The target was a single-stranded DNA-binding protein from an unclassified Spirochaetota bacterium.

Target sequence: MRNFNLAIVEGRLTQDPELRYTQNGTAMCKFSIANNNAYYKDNELQEEVNFFDITTWSKLAEQCNEYLKKGRRVIINGRLRQSKWQDDEGANHSKLSIIGNQVQFLDSQNGQKNIEEQPV

Starting antibody Fv, numbered sequentially along each chain: VH: EVQLVESGGGLVQPGGSLRLSCAASGFTFSYYFMHWVRQAPGKGLEWVASILPAFGLTYYADSVKGRFTISADTSKNTAYLQMNSLRAEDTAVYYCARPSEENYLLLMLFDYWGQGTLVTVSS VL: DIQMTQSPSSLSASVGDRVTITCRASQSIGFNLAWYQQKPGKAPKLLIYSADTLQSGVPSRFSGSRSGTDFTLTISSLQPEDFATYYCQQHGIFSATFGQGTKVEIK

A model of the two together, with the target as the first chain:
Amino acid sequence: MRNFNLAIVEGRLTQDPELRYTQNGTAMCKFSIANNNAYYKDNELQEEVNFFDITTWSKLAEQCNEYLKKGRRVIINGRLRQSKWQDDEGANHSKLSIIGNQVQFLDSQNGQKNIEEQPV
Amino acid sequence: EVQLVESGGGLVQPGGSLRLSCAASGFTFSYYFMHWVRQAPGKGLEWVASILPAFGLTYYADSVKGRFTISADTSKNTAYLQMNSLRAEDTAVYYCARPSEENYLLLMLFDYWGQGTLVTVSS
Amino acid sequence: DIQMTQSPSSLSASVGDRVTITCRASQSIGFNLAWYQQKPGKAPKLLIYSADTLQSGVPSRFSGSRSGTDFTLTISSLQPEDFATYYCQQHGIFSATFGQGTKVEIK
Repeated sequence: MRNFNLAIVEGRLTQDPELRYTQNGTAMCKFSIANNNAYYKDNELQEEVNFFDITTWSKLAEQCNEYLKKGRRVIINGRLRQSKWQDDEGANHSKLSIIGNQVQFLDSQNGQKNIEEQPV
Repeated sequence: EVQLVESGGGLVQPGGSLRLSCAASGFTFSYYFMHWVRQAPGKGLEWVASILPAFGLTYYADSVKGRFTISADTSKNTAYLQMNSLRAEDTAVYYCARPSEENYLLLMLFDYWGQGTLVTVSS
Repeated sequence: DIQMTQSPSSLSASVGDRVTITCRASQSIGFNLAWYQQKPGKAPKLLIYSADTLQSGVPSRFSGSRSGTDFTLTISSLQPEDFATYYCQQHGIFSATFGQGTKVEIK
């Protein structure tokens, strides 16, 4: 067994997803979700928004691109992945994203009219 | 290799309590979701509760919330289902289950199952 | 809450027949649907997950498909060992709901 790696987050898409295909024909779909949180500190309401970048592959990628639009509410189950790079000045950078394993569609914003899926 | 063995079933009166056990072996117990799924005699399957043992993260079906408690003891590789305020409709074979090895992060998939333990709730 | 409605509740078929079982979700579940086979006196066996992905070790005569909220399990050529009850199950991230089952009897 590999090390445990699980992330589960809920949010709304910040823009329409972007579908691409690799040279080998594998679908890849990227989108970001806005994750809102609220808590009290010294009896004052505090609010924060996190933006999580989601990457999905293969059949899941095609389904996400077909079903999801900006503002659509989802729960994502996936794993954290770190990207690393150096910029032109030699500084090291890293970024966490989520490789999606499962997407659960939530339709409270759009009602029942938008839950139908096109045939594939 | 992967084995799940339920125990603790039996006859109990309505309003009573019973604790089921699921002894697990052949895998890293702490990091797999463990599930209880039940089947009333002659009826279909119903998911009951789930736990991720390493973190005590729990989920319950609405039909059992407030009455059943799922727990785990990682030192014994055992999951438990404490059933309180039992009703006749809780009569069922109770299975413990685990996700597949390849897709263990598809949490609500039930690839490995125990043999089941019968719980009968009657006067 | 998500409800899963299976049809038919039972059917009889001969060895070699093509058998089709359907399952409808009360709302969109995407592709988050599994199929199980259960023989009398035994625990269920996972056949298909994510609507159409065959579990390792499951014969290729089993297949799954999806059209919107309607899901289908197909057995292309029924074998004697396929006598069983079949269940669909939505596999949400935090919950699971089973259909009521379809009993397949071999004539």

All structures and effects on binding were predicted by computation, and none was measured.

## Variant 1: VH Y31W

What VH Y31W did, basically, was reduce predicted binding, so it was dropped. Both rings at this CDR-H1 position packed against target F4, and the larger indole found no new partner. The contacts did not explain the loss.

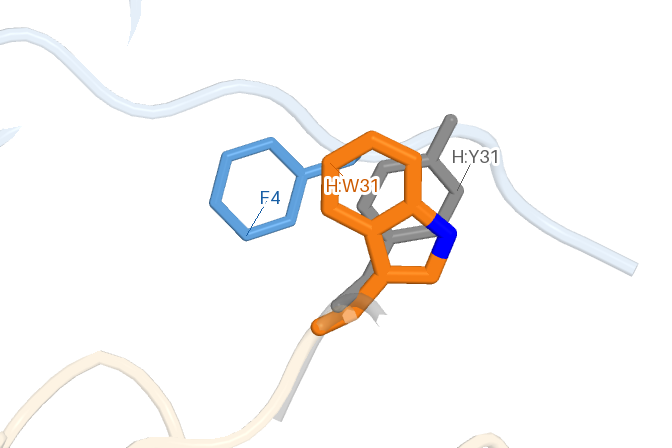
VH Y31W beside target F4, with the old side chain gray, the new one orange and the target blue. Here and below, any dashes link polar atoms that lie close in one sampled model; the text follows the consensus of the predictions, so the two can differ.

## Variant 2: VL N32G and G92R

Against the template, VL N32G with G92R lost heavily on predicted binding, and no reliable pose emerged. N32 in CDR-L1 had hydrogen-bonded to target Q102 and the V103 backbone, which glycine has no side chain to do. G92 in CDR-L3 had only grazed target Q102 and Q104, where arginine may have been too bulky. Either could have been responsible.

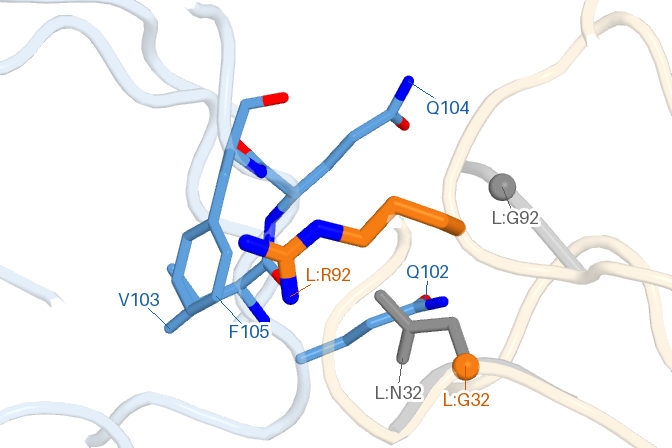
VL G92R and N32G, laid onto the earlier pose, with target Q102, V103, Q104 and F105.

## Variant 3: VH L105G

Our model estimated that VH L105G diminished binding, and it could not place the variant confidently. This CDR-H3 leucine had packed against target L6 and N101, with a backbone hydrogen bond to N77. Glycine presumably gave up that packing and loosened the loop.

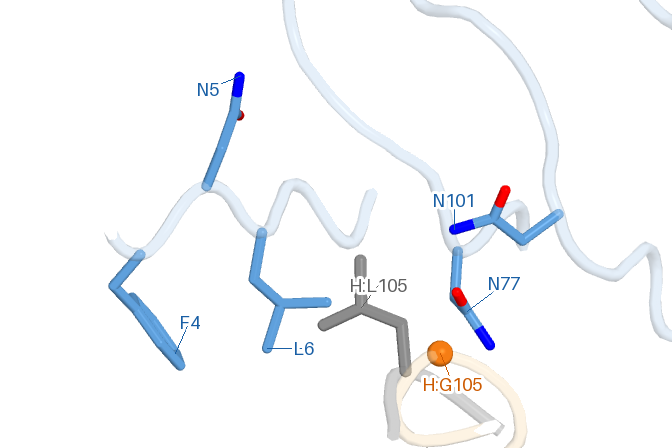
VH L105G with target F4, N5, L6, N77 and N101.

## Variant 4: VL F31L

My read of the prediction for VL F31L was a probable gain in affinity. In CDR-L1, phenylalanine had packed against target Q63. Leucine kept that contact, reached target K59 and made a backbone hydrogen bond to Q63, while framework VL R66 gained a salt bridge with target E66. The smaller side chain may have let the loop settle against the helix. This variant became the template.

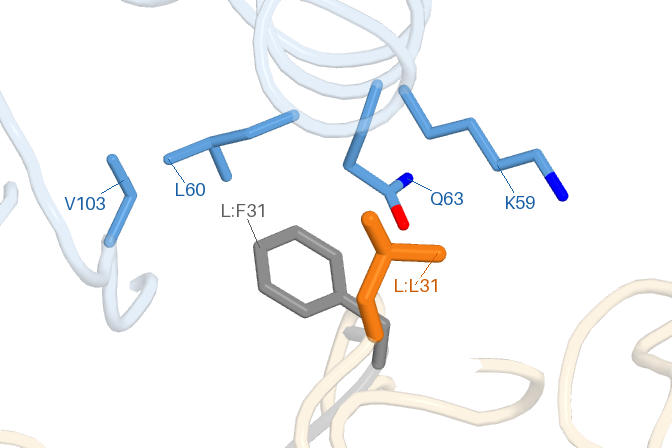
VL F31L with target K59, L60, Q63 and V103.

## Variant 5: VL D52Y

When VL D52Y was examined, modelled binding was diminished. Tyrosine at this CDR-L2 position still packed against target K59 but lost the aspartate's salt bridge to it. The negative charge seemed to matter, and D52 stayed.

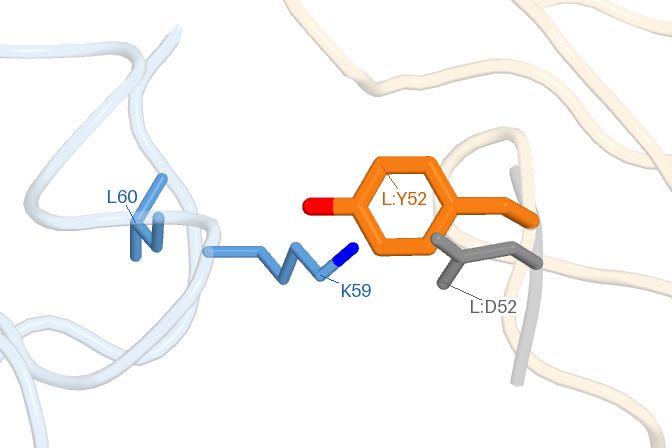
VL D52Y with target K59 and L60.

## Variant 6: VL I93V

The predicted outcome for VL I93V, compared with the template, was a loss. This CDR-L3 isoleucine lay across the target's strands, touching I8, I75, I76, N77, Q102 and Q104. Valine kept the backbone hydrogen bond to Q104 but no longer packed against I76 or Q104. One carbon fewer apparently left the site underfilled.

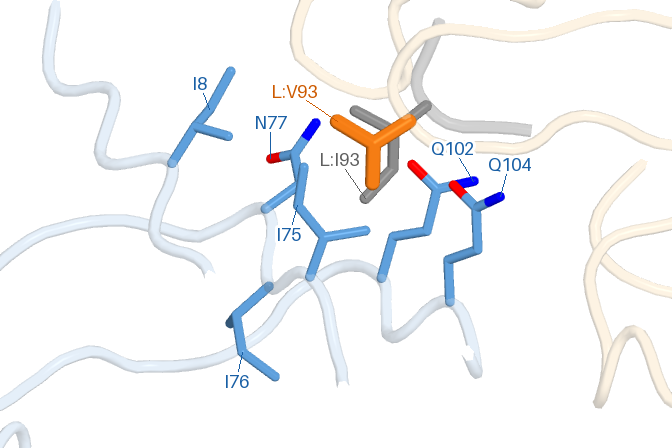
VL I93V with target I8, I75, I76, N77, Q102 and Q104.

## Variant 7: VH E101K

VH E101K basically weakened computed binding. The CDR-H3 glutamate had formed a salt bridge with target R2, whereas lysine held no lasting contact. Reversing the charge removed an attraction and may have added repulsion.

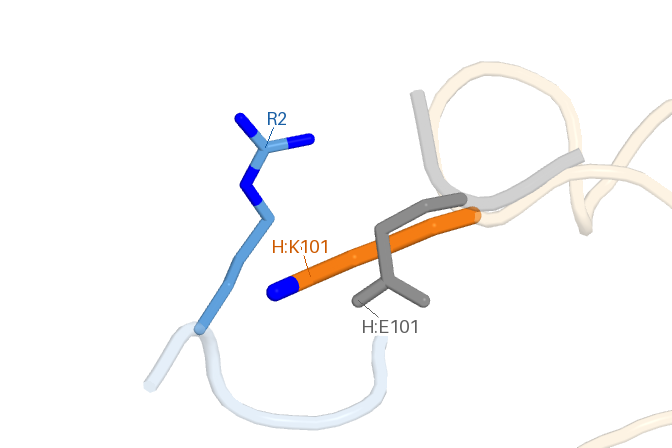
VH E101K with target R2.

## Variant 8: VH Y104M and L107I

Against the template, VH Y104M with L107I lost on modelled binding. In CDR-H3, Y104 had packed against target R2 and F4, both good partners for an aromatic ring, and methionine held neither. Either residue at VH 107 only brushed target I8, N77 and Q102. The missing ring was the likelier cause, though it was not tested alone.

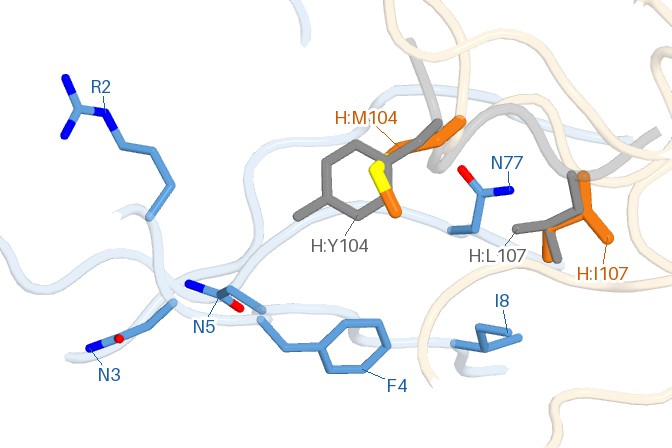
VH Y104M and L107I with target R2, N3, F4, N5, I8 and N77.

## Variant 9: VH Y31W and F33V

Our model estimated that VH Y31W with F33V boosted binding, and both were carried forward. W31 packed against target F4 as tyrosine had, neither residue at VH 33 made a stable target contact, and VL F94 lost its packing on target I75. These contacts did not account for the gain. Y31W alone had hurt the starting design, so its effect may have depended on F33V or VL F31L, or F33V may have outweighed it.

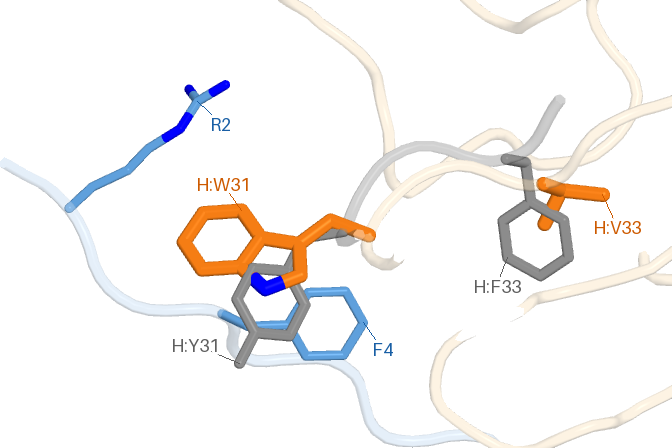
VH Y31W and F33V with target R2 and F4.

## Variant 10: VL S28H and G92L

I read the prediction for VL S28H with G92L as a probable gain in affinity. In CDR-L1, serine had scarcely reached target Y67 and F105, whereas histidine packed against both rings. In CDR-L3, leucine turned a glancing contact with target Q104 into packing, although VL I93 lost target I76. Both mutations plausibly filled unused space, and the pair entered the template without either being tested alone.

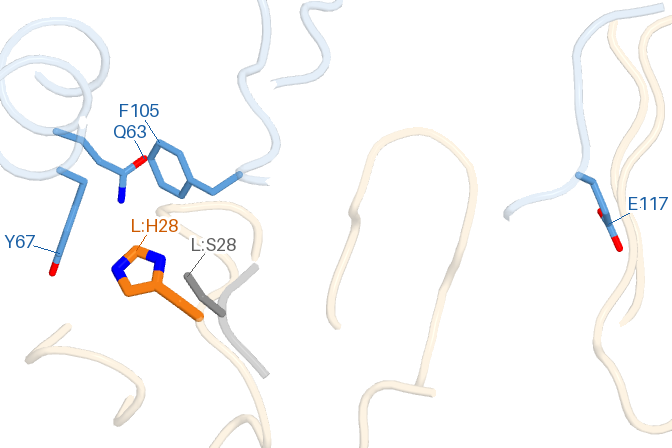
VL S28H with target Q63, Y67, F105 and E117.

## Variant 11: VH F55L and T58K

VH F55L with T58K left predicted binding about the same, and the template was kept. In CDR-H2, leucine gave up the phenylalanine's packing on target F4, and neither residue at VH 58 engaged the target steadily. The F55 contact may have been dispensable, unless T58K offset its loss.

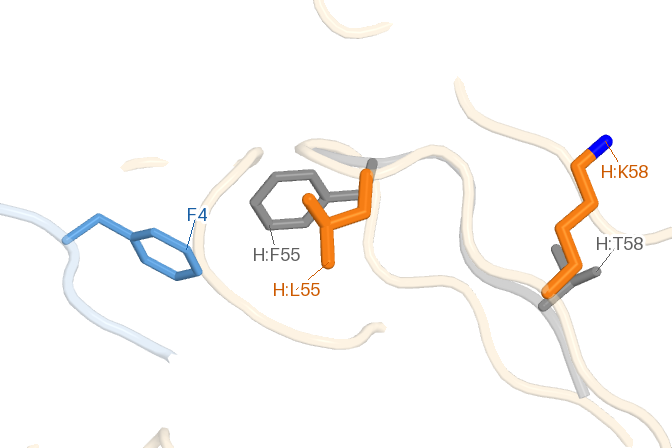
VH F55L and T58K with target F4.

## Variant 12: VH L107H and VL L92Y

For VH L107H with VL L92Y, the computed outcome against the template was a large loss. Histidine, like leucine, only skimmed target L6, I8 and N77, and also brushed Q102. Tyrosine still packed against target Q104. However, VL N32 lost its hydrogen bond to the target V103 backbone, suggesting that one or both rings disturbed the fit along this strand.

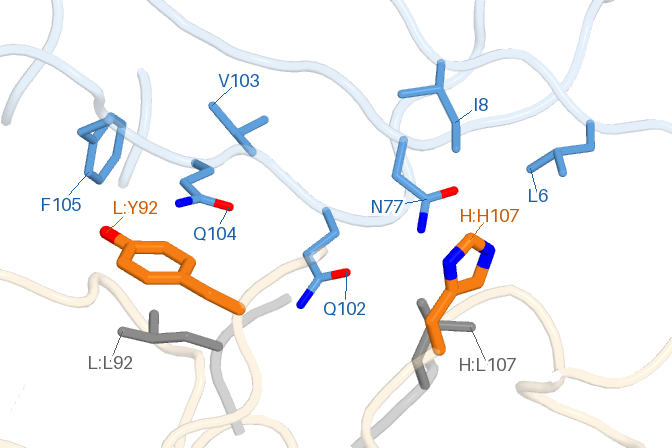
VL L92Y and VH L107H with target L6, I8, N77, Q102, V103, Q104 and F105.

## Variant 13: VL L31T and F94Q

What VL L31T with F94Q did was cut predicted binding sharply. Threonine kept the backbone hydrogen bond to target Q63 but lost the packing on K59 and Q63. In CDR-L3, glutamine touched target I75 where phenylalanine had covered I8, and VL I93 regained target I76. Both mutations replaced hydrophobic side chains with polar ones, which probably cost more than the new contacts returned.

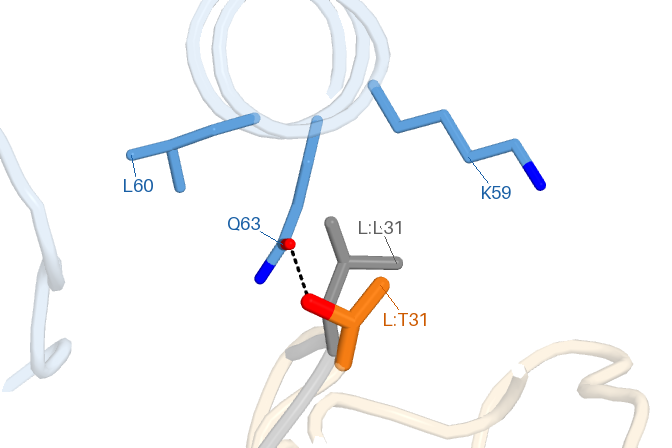
VL L31T with target K59, L60 and Q63.

## Variant 14: VH L105G and VL H91S

Against the template, VH L105G with VL H91S was predicted to lose on binding. Their backbone hydrogen bonds, to target N77 and Q102 respectively, survived. But glycine lost the leucine's packing on target F4 and L6, and VL L31 lost its hydrogen bond to target Q63. This agreed with variant 3, leaving the role of H91S in CDR-L3 unresolved.

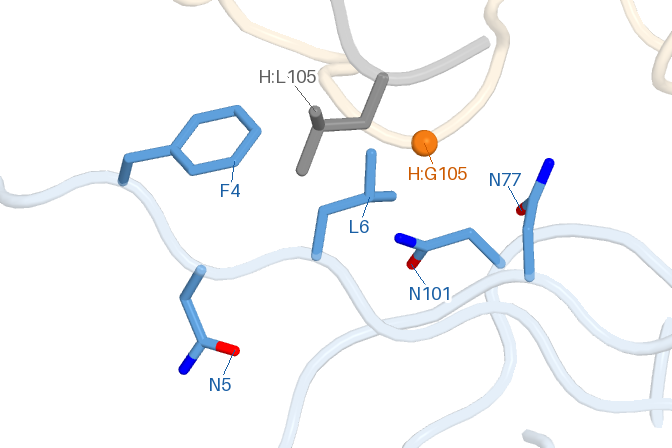
VH L105G with target F4, N5, L6, N77 and N101.

## Variant 15: VH F55L and VL I93R

Our model estimated that VH F55L with VL I93R greatly diminished binding, and it gave no dependable pose. F55 had packed against target F4, and I93 against target I8, I75, N77, Q102 and Q104. Since F55L had been tolerated in variant 11, suspicion fell on the long, charged arginine in a partly hydrophobic site.

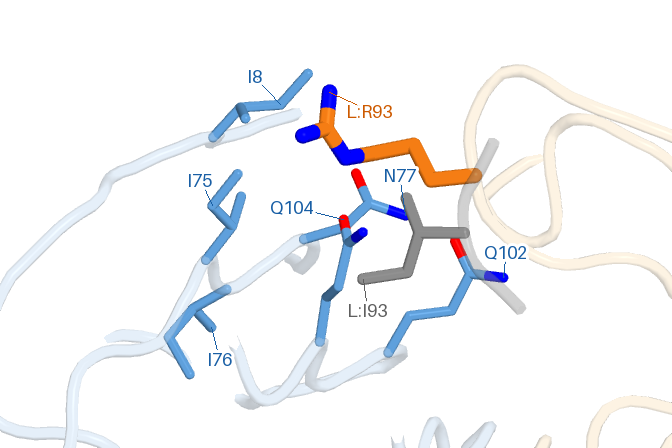
VL I93R with target I8, I75, I76, N77, Q102 and Q104.

## Variant 16: VH T58S and VL L92Y

My read of the prediction for VH T58S with VL L92Y was a probable loss in affinity. Neither residue at VH 58 held a target contact, and tyrosine packed against target Q104 as leucine had, so the contacts offered no explanation. L92Y had now appeared in two losing pairs, hinting that leucine fitted better.

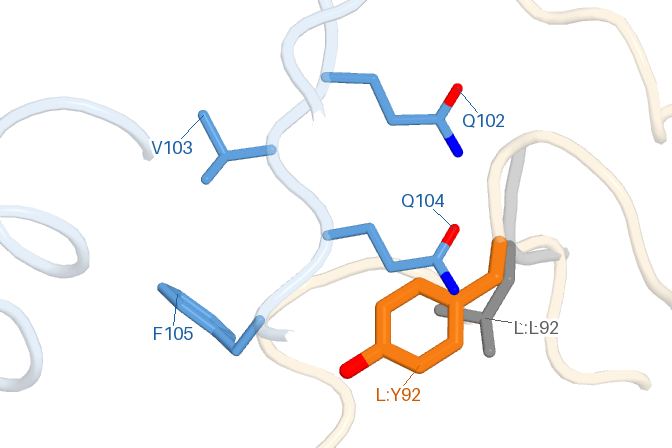
VL L92Y with target Q102, V103, Q104 and F105.

## The final design and the target's preferences

The best design was variant 10, carrying VH Y31W and F33V with VL S28H, F31L and G92L. It was predicted to bind far better than the start, with moderate confidence in the interface.

Final sequence: VH: EVQLVESGGGLVQPGGSLRLSCAASGFTFSWYVMHWVRQAPGKGLEWVASILPAFGLTYYADSVKGRFTISADTSKNTAYLQMNSLRAEDTAVYYCARPSEENYLLLMLFDYWGQGTLVTVSS VL: DIQMTQSPSSLSASVGDRVTITCRASQHIGLNLAWYQQKPGKAPKLLIYSADTLQSGVPSRFSGSRSGTDFTLTISSLQPEDFATYYCQQHLIFSATFGQGTKVEIK

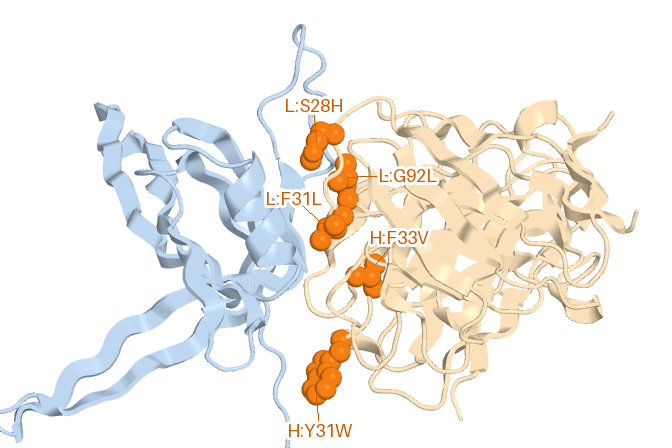
The final complex, with the target pale blue, the binder pale orange and side chains changed from the start as orange spheres.

On the target's strands, the predictions favored hydrophobic packing framed by hydrogen bonds. VL I93 covered target I8, I75 and their neighbors, with VL F94 and L92 alongside, while VL N32 bonded to target Q102 and the V103 backbone. On the helix, they favored VL L31 against target K59 and Q63, an acid at VL 52 for K59, and, as part of a pair, VL H28 against target Y67 and F105. Around target R2, F4 and L6, they favored glutamate at VH 101, leucine at VH 105 and probably an aromatic ring at VH 104.

The predictions argued against shortening VL I93 or VH L105 and against removing either acid. On the less certain evidence of paired mutations, they also disfavored glycine at VL 32, arginine at VL 92 or 93, tyrosine at VL 92, histidine at VH 107, and polar replacements at VL 31 and 94.